# Reading a minibinder interface against a bacterial CoA-binding protein

The starting design was a three-helix minibinder of 69 residues, and its target was a bacterial CoA-binding protein. Every structure and outcome below was computed, not measured.

Target sequence: MVSKKLIDDFFKGGSFAIAGISRTGKKFGNVILKELTKKGYTLYPVHPNSDRIDGFKCYNNLSSVPKNVKSLIIVVKPDQSINIIREAAQAGIKKVWFQQGSSTTEVIKLCSEFGIEAIHGECILMFLPQLKFPHNLHKYIWKLIGKYPH

Starting design: DEEEIDLEDQAQMLAPSFERALRRMGPEGLELAEEILRFLREMIRESDPPEFYRLLYDAMEEVRRRLAQ

A model of the two together, with the target as the first chain:
Amino acid sequence: MVSKKLIDDFFKGGSFAIAGISRTGKKFGNVILKELTKKGYTLYPVHPNSDRIDGFKCYNNLSSVPKNVKSLIIVVKPDQSINIIREAAQAGIKKVWFQQGSSTTEVIKLCSEFGIEAIHGECILMFLPQLKFPHNLHKYIWKLIGKYPH
Amino acid sequence: DEEEIDLEDQAQMLAPSFERALRRMGPEGLELAEEILRFLREMIRESDPPEFYRLLYDAMEEVRRRLAQ
């Protein structure tokens, strides 16, 4: 169950590691990287095989990301998420956003075992505290998705 | 890059979620679908590259058509 407070707290930190950025620049992680950066967030892309993507410096693992970064955005197919979460736990990550399509029940249970707060099943772009996004639409998006009224 | 999420796959995951929610709203659902389309059109204009927003716009236009039948 995901609450407005959980989402607001995720964005409050202002900086995130992000996994799932393609070297081609053409996958959904690349859209997230660009959109959040444009909104003033600081993102640290993690890619095991590239030092730079879309003009951003990449970190080859989560351990090399600055230690004060406690939040992670995961934008990969589900079979990769387990390994990323094990690495995240070792790196001291405390909060994770699993992009819609990136999680399984198994990986969410693993987050709980490591004490990692997980947001899942939602597209992060739909919940940005956007300055230009009509405020009415945020309210309706919460109602529309139908996952939070419990 | 087989492990990364494609733009089209993401749009195809989002559009059905929006449609389901919009149908639950009854008559207001069509009006909100039109607001979503206006927002997506603005995102297309503002984004570089705008491909994801175009894909989602196209999927949501089909949703609007179904809601309007």

The binder's N-terminal tail lay along the target's loops, pairing backbones with target F28 and K77. Its first helix ran past target Q99 and Q100 toward a greasy patch around M126 and L144. The second helix met target F133, L137 and Y140, while the third touched F28 and E35.

## Round 1: Q10L

Binder Q10 rested against target F28 and hydrogen-bonded to Q99 and Q100. Q10L was flagged for a large predicted loss of affinity, and the complex could not be modelled with confidence. Leucine is close to glutamine in size but lacks its amide, so the hydrogen bonds probably mattered.

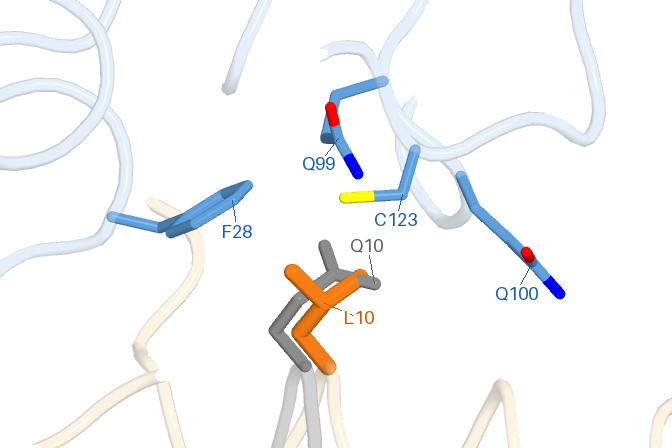
Q10L near target F28, Q99, Q100 and C123, with the old side chain gray, the new one orange and target residues blue. Here and below, any dashes link polar atoms that lie close in one sampled model; the text goes by what most predictions agree on, which may be fewer bonds.

## Round 2: R24N

Binder R24 only grazed target G146. The R24N variant was predicted to bind about as well as the starting design. Asparagine made no lasting contact, suggesting that this position contributed little.

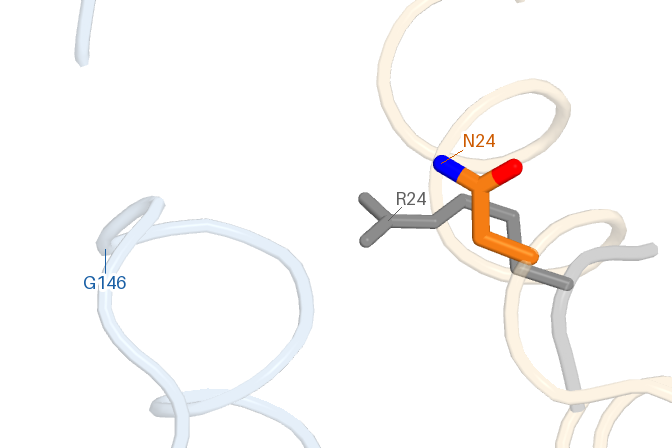
R24N beside target G146.

## Round 3: F39W

Binder F39, on the second helix, sat against target F133, P134 and L137. F39W seemed to enhance predicted affinity, and it became the best design so far. Tryptophan kept all three partners and also reached target M126, so its larger ring probably covered more of the hydrophobic patch.

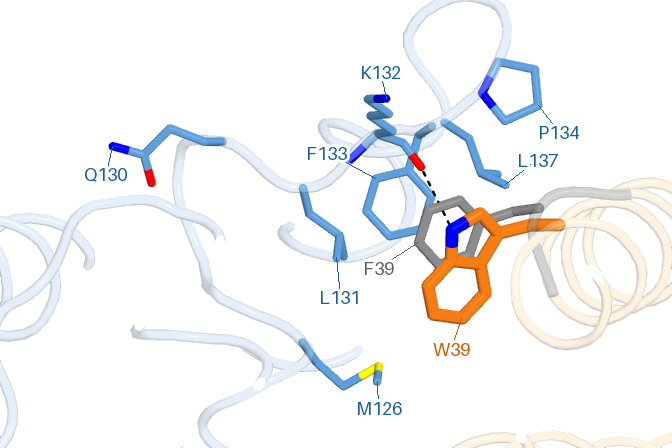
F39W among target M126, F133, P134 and L137.

## Round 4: E4Y, I5Q, L7H and Y53H

Binder E4 touched target G20, S22 and K27; I5 touched F28, V75 and V76; L7 touched K27 and F28; and Y53 hydrogen-bonded to E35. The prediction flagged a large loss of affinity.

Y4 spread over more of the target, and Q5 and H7 found new hydrogen bonds, but H53 lost hold of target E35 and binder D6 lost its salt bridge to K27. Burying polar groups in place of greasy ones may have been costly, though no single change can be blamed.

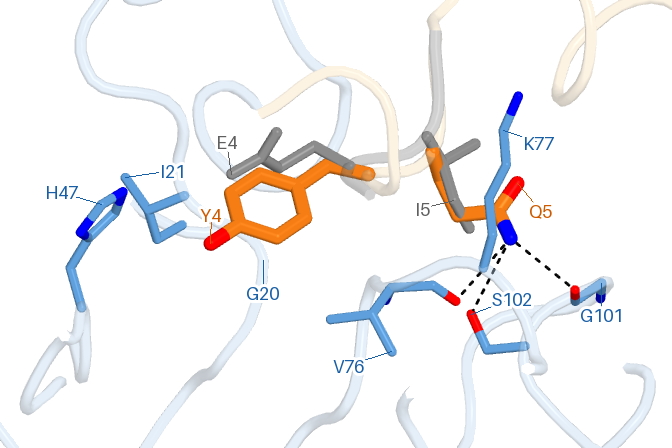
I5Q and E4Y near target G20, I21, H47, V76 and G101.

## Round 5: E2P, S17R and P49S

Binder E2 had no steady partner, S17 hydrogen-bonded to target Q100, and P49 brushed K34. Set against the best design so far, this variant was a stronger binder in the prediction, and all three changes were kept.

R17 still bonded to target Q100, while adding a salt bridge to E122 and hydrogen bonds to the backbone of G121 and I145. P2 settled against target P48, and S49 against V31. Arginine's reach and charge offer an appealing explanation, but it was never tested alone.

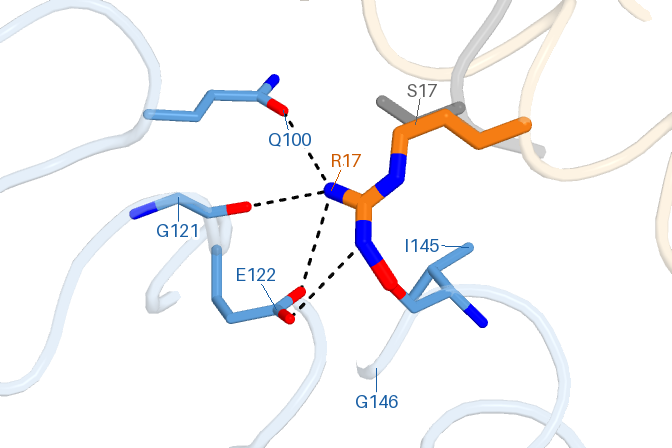
S17R with target Q100, G121, E122 and I145.

## Round 6: E4D, L7F, E46D and F52Y

Binder E4 lay against target S22 and K27, L7 against K27, F28 and V31, and F52 against F28, V31 and L125. The backbone of binder E46 bonded to target K38. Together, the changes seemed to diminish predicted affinity sharply.

D4 traded target S22 for G20, F7 added K26, D46 kept its bond and Y52 lost L125. Binder Q10 also lost some hydrogen bonding to target Q100. These modest shifts do not clearly explain so large a drop.

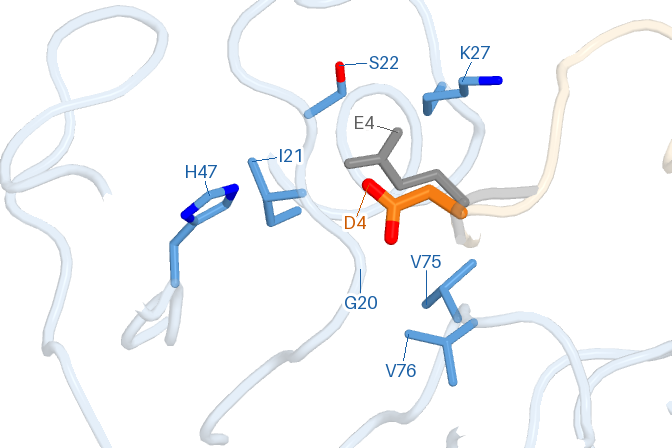
E4D near target G20, S22 and K27.

## Round 7: D1P, I5T and F52K

Binder D1 formed a salt bridge with target R23, I5 nestled against F28 and V75 through K77, and F52 covered F28, V31 and L125. A severe loss of affinity was predicted, with no reliable placement of the binder. Two hydrophobic neighbours of target F28 had turned polar or charged at once, which plausibly undermined that site.

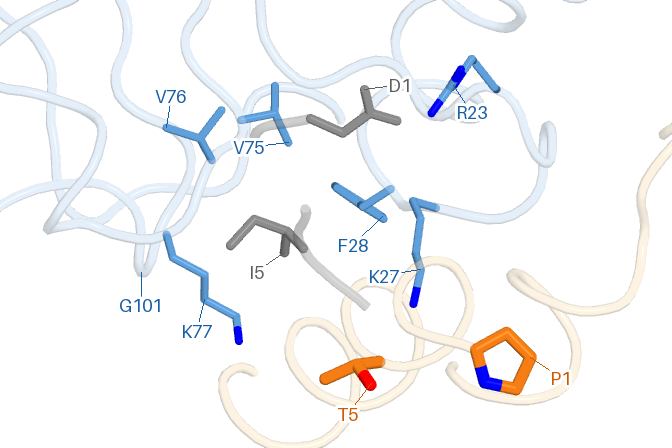
I5T and D1P, laid onto the earlier design's pose, near target R23, F28, V75 and V76.

## Round 8: D1Q, Q10L and F52V

Binder D1 again began paired with target R23, Q10 with Q99 and Q100, and F52 with F28, V31 and L125. The variant was a far weaker binder by prediction, and its position on the target was uncertain. Q10L alone had done as much in round 1, so this says little about the other two changes.

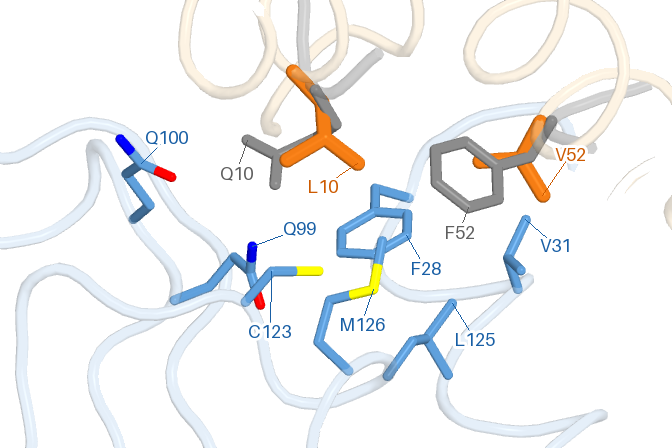
Q10L and F52V near target F28, V31, Q99, Q100 and L125.

## Round 9: M13L

Binder M13 leaned on target Q100. M13L seemed to leave predicted affinity intact and was not kept. Leucine made the same contact, so either nonpolar side chain apparently served.

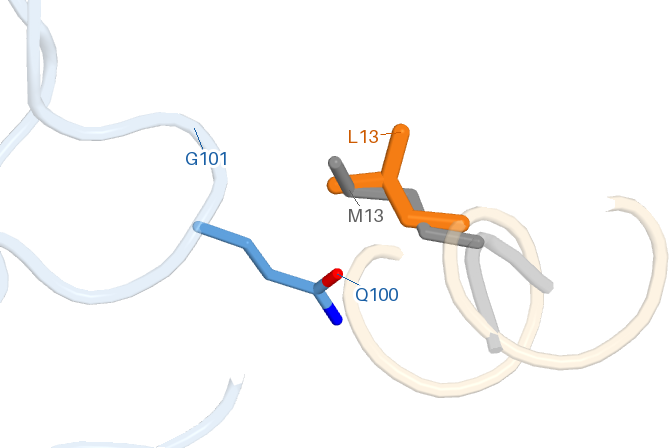
M13L beside target Q100 and G101.

## Round 10: E3D, A21G, D48E and F52Y

Binder E3 paired backbones with target K77, close to the like-charged D79. Binder A21 touched target L144, D48 skimmed E35 and K38, and F52 sat on F28, V31 and L125. The prediction indicated no real change in affinity, so the best design so far stood.

D3 kept the backbone pairing, E48 gained a salt bridge to target K38, and G21 nearly lost L144. Binder Q10 gave up part of its hold on target Q100, so gains and losses may have cancelled. Y52 retained all three partners, suggesting that tyrosine alone did not explain round 6.

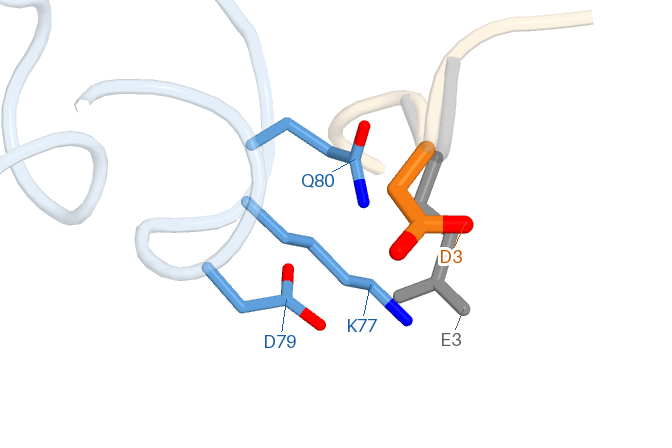
E3D near target K77, D79 and Q80.

## Round 11: L32I

Binder L32 touched target L137 and Y140. The L32I variant was computed to be an equivalent binder and was set aside. Isoleucine kept only Y140, hinting that the L137 contact was dispensable here.

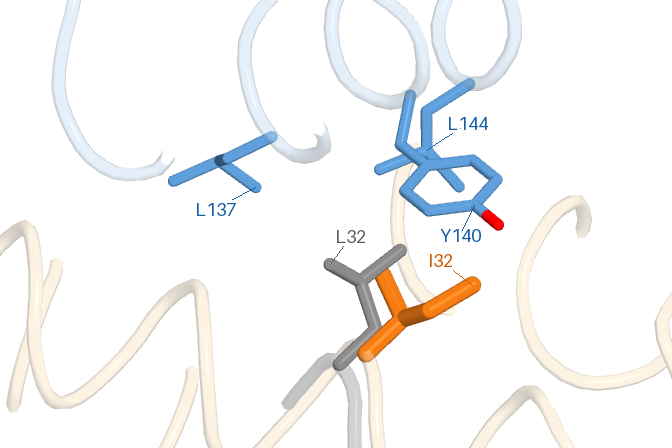
L32I near target L137, Y140 and L144.

## Round 12: P2G, E3I, F18H and E42N

Binder P2 touched target P48, E3 paired with K77, and F18 sat among M126, I141, L144 and I145. Binder E42 had no regular partner. These changes seemed to diminish predicted affinity.

G2 lost its contact, I3 kept the backbone pairing and N42 remained out of touch. H18 left the greasy cluster to hydrogen-bond with target Y140. Losing that hydrophobic packing is a likely cause, although a floppier tail could have contributed.

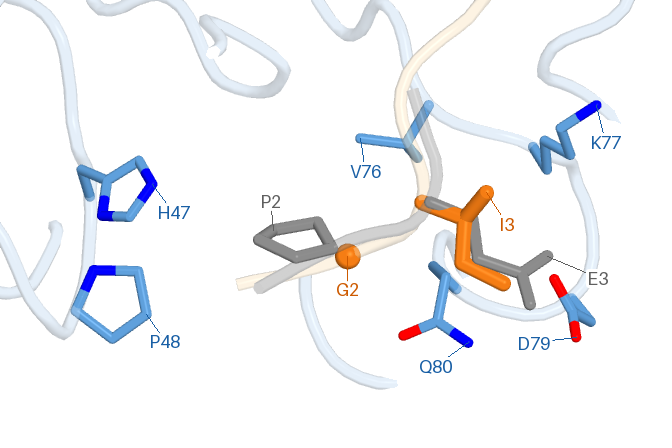
E3I and P2G near target P48, K77 and D79.

## Round 13: E3K, F18L and Y53R

Binder E3 lay by target K77 and D79, F18 occupied the patch around M126, and Y53 bonded to E35. The flag here was a large predicted loss, and no trustworthy complex emerged. Positive charges near target D79 and E35 look attractive on paper, but removing two aromatic rings may have outweighed any benefit.

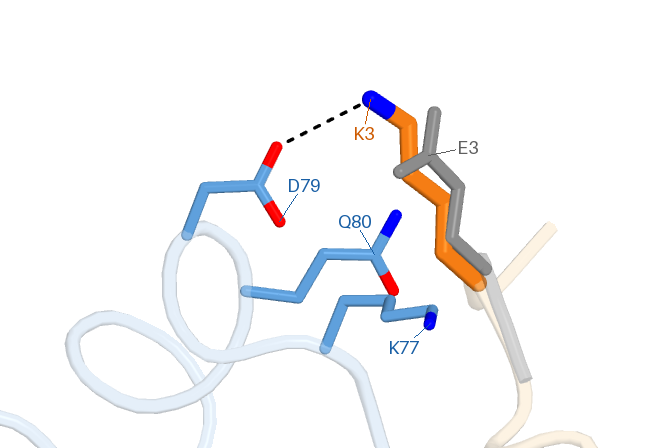
E3K near target K77, D79 and Q80.

## Round 14: E4R, Q10M, A21E and L56F

Binder E4 touched target S22 and K27, Q10 bonded to Q99 and Q100, A21 met L144, and L56 grazed M126. The variant was predicted to be a weaker binder than the best design so far.

R4 bonded to the backbone of target I21, while E21 and F56 gained no partners. M10 still touched target F28 and Q99 but made no hydrogen bonds. That fits round 1, though the other changes cloud the comparison.

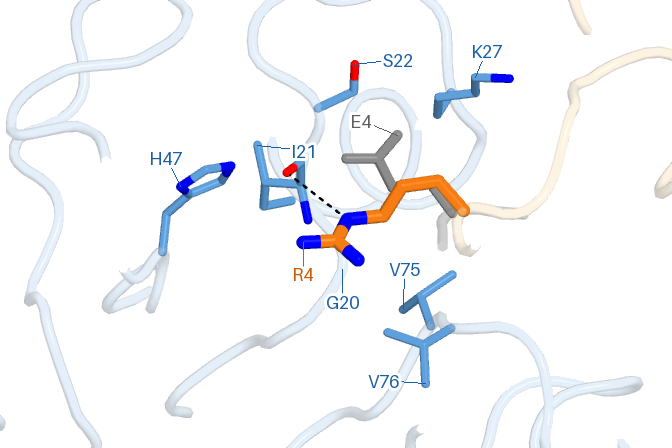
E4R near target G20, I21 and K27.

## Round 15: D1S, E3D, L7M and M25Q

Binder D1 bonded to target R23 and N49, E3 paired with K77, L7 touched K27, F28 and V31, and M25 rested on Y140. The combination seemed to enhance predicted affinity and became the best design so far.

M7 additionally reached target K26, D3 touched Q80, and binder P2 gained a backbone hydrogen bond to K77. S1 and Q25 made little or no contact. The tail may have seated better, but no one change earns the credit, and E3D had also featured in the neutral round 10.

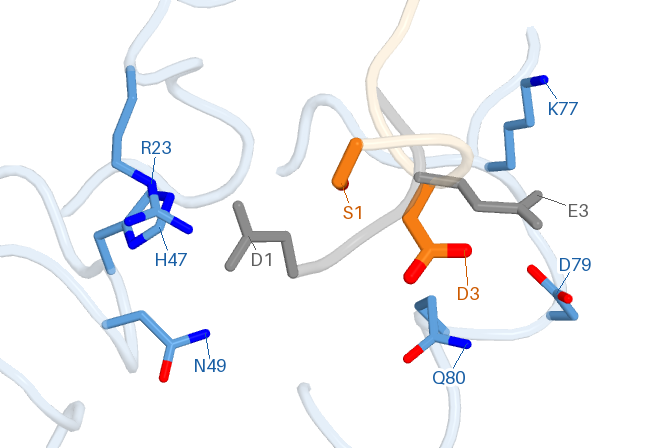
E3D and D1S near target R23, N49, K77 and Q80.

## Round 16: L14P

Binder L14, in the first helix, pressed against target Q100, C123 and M126. L14P was flagged for a steep fall in predicted affinity. Proline made no steady contact, and binder Q10 and R17 both lost hydrogen bonds to target Q100. Lacking a backbone NH, proline probably distorted the helix as well as removing leucine's packing.

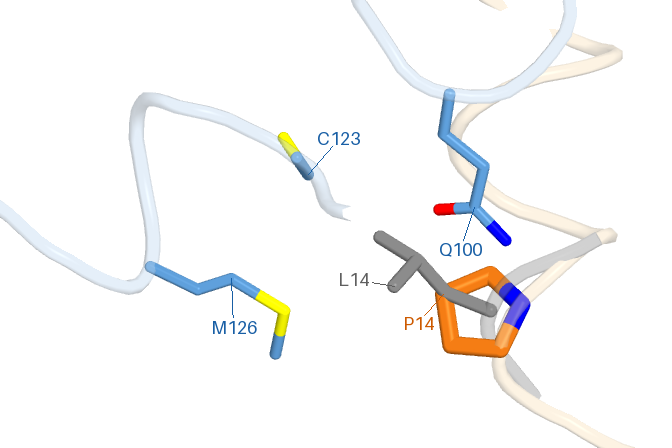
L14P near target Q100, C123 and M126.

## Round 17: L32I

In the best design so far, binder L32 touched only target Y140. The L32I variant was again an equivalent binder by prediction and was not kept. Isoleucine preserved that contact, which apparently did not depend on where the side chain branched.

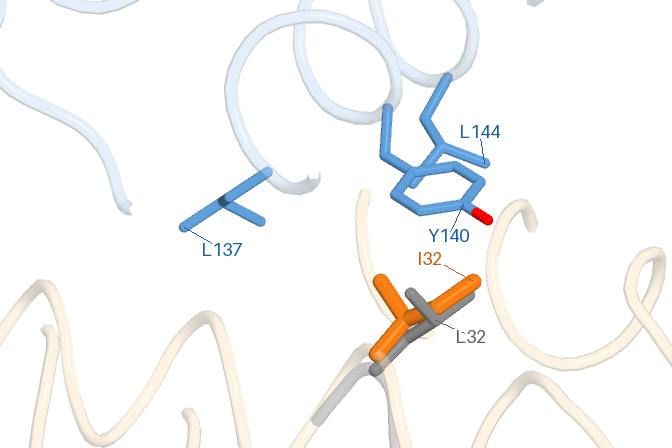
L32I beside target L137, Y140 and L144.

## What this target wants

The best design overall came from round 15, carrying D1S, E2P, E3D, L7M, S17R, M25Q, F39W and P49S. It was predicted to bind far better than the start, with a confidently modelled interface.

Final design: SPDEIDMEDQAQMLAPRFERALRRQGPEGLELAEEILRWLREMIRESDSPEFYRLLYDAMEEVRRRLAQ

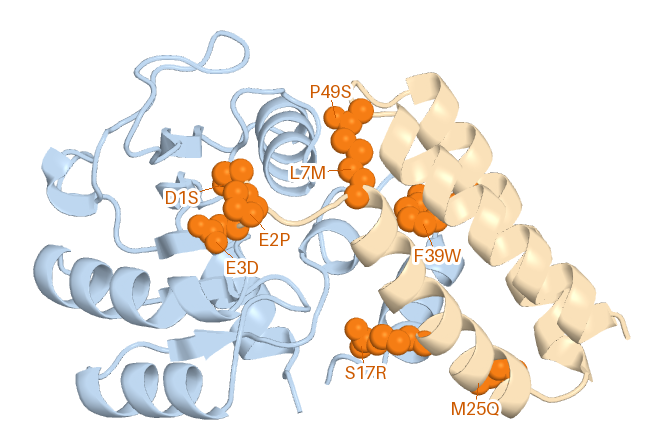
The final complex, with the target pale blue, the binder pale orange and side chains that differ from the start as orange spheres.

The predictions favor a first helix with glutamine at binder position 10, bonding to target Q99 and Q100, and leucine at 14, against C123 and M126. Tryptophan at binder 39, reaching target M126 and F133, was the only gain traced to a single change.

Evidence from combined changes also favors arginine at binder 17 beside target E122, phenylalanine at 18 on the greasy patch, and tyrosine at 53 by E35. Around target F28, it favors nonpolar side chains at binder 5 and 7 and an aromatic ring at 52, with the tail paired to the target's backbone. Binder positions 13, 24 and 32 tolerated the substitutions tried.

The predictions argue against proline at binder 14, nonpolar replacements for Q10 and, less certainly, polar groups on the hydrophobic patches, even when they bring new hydrogen bonds.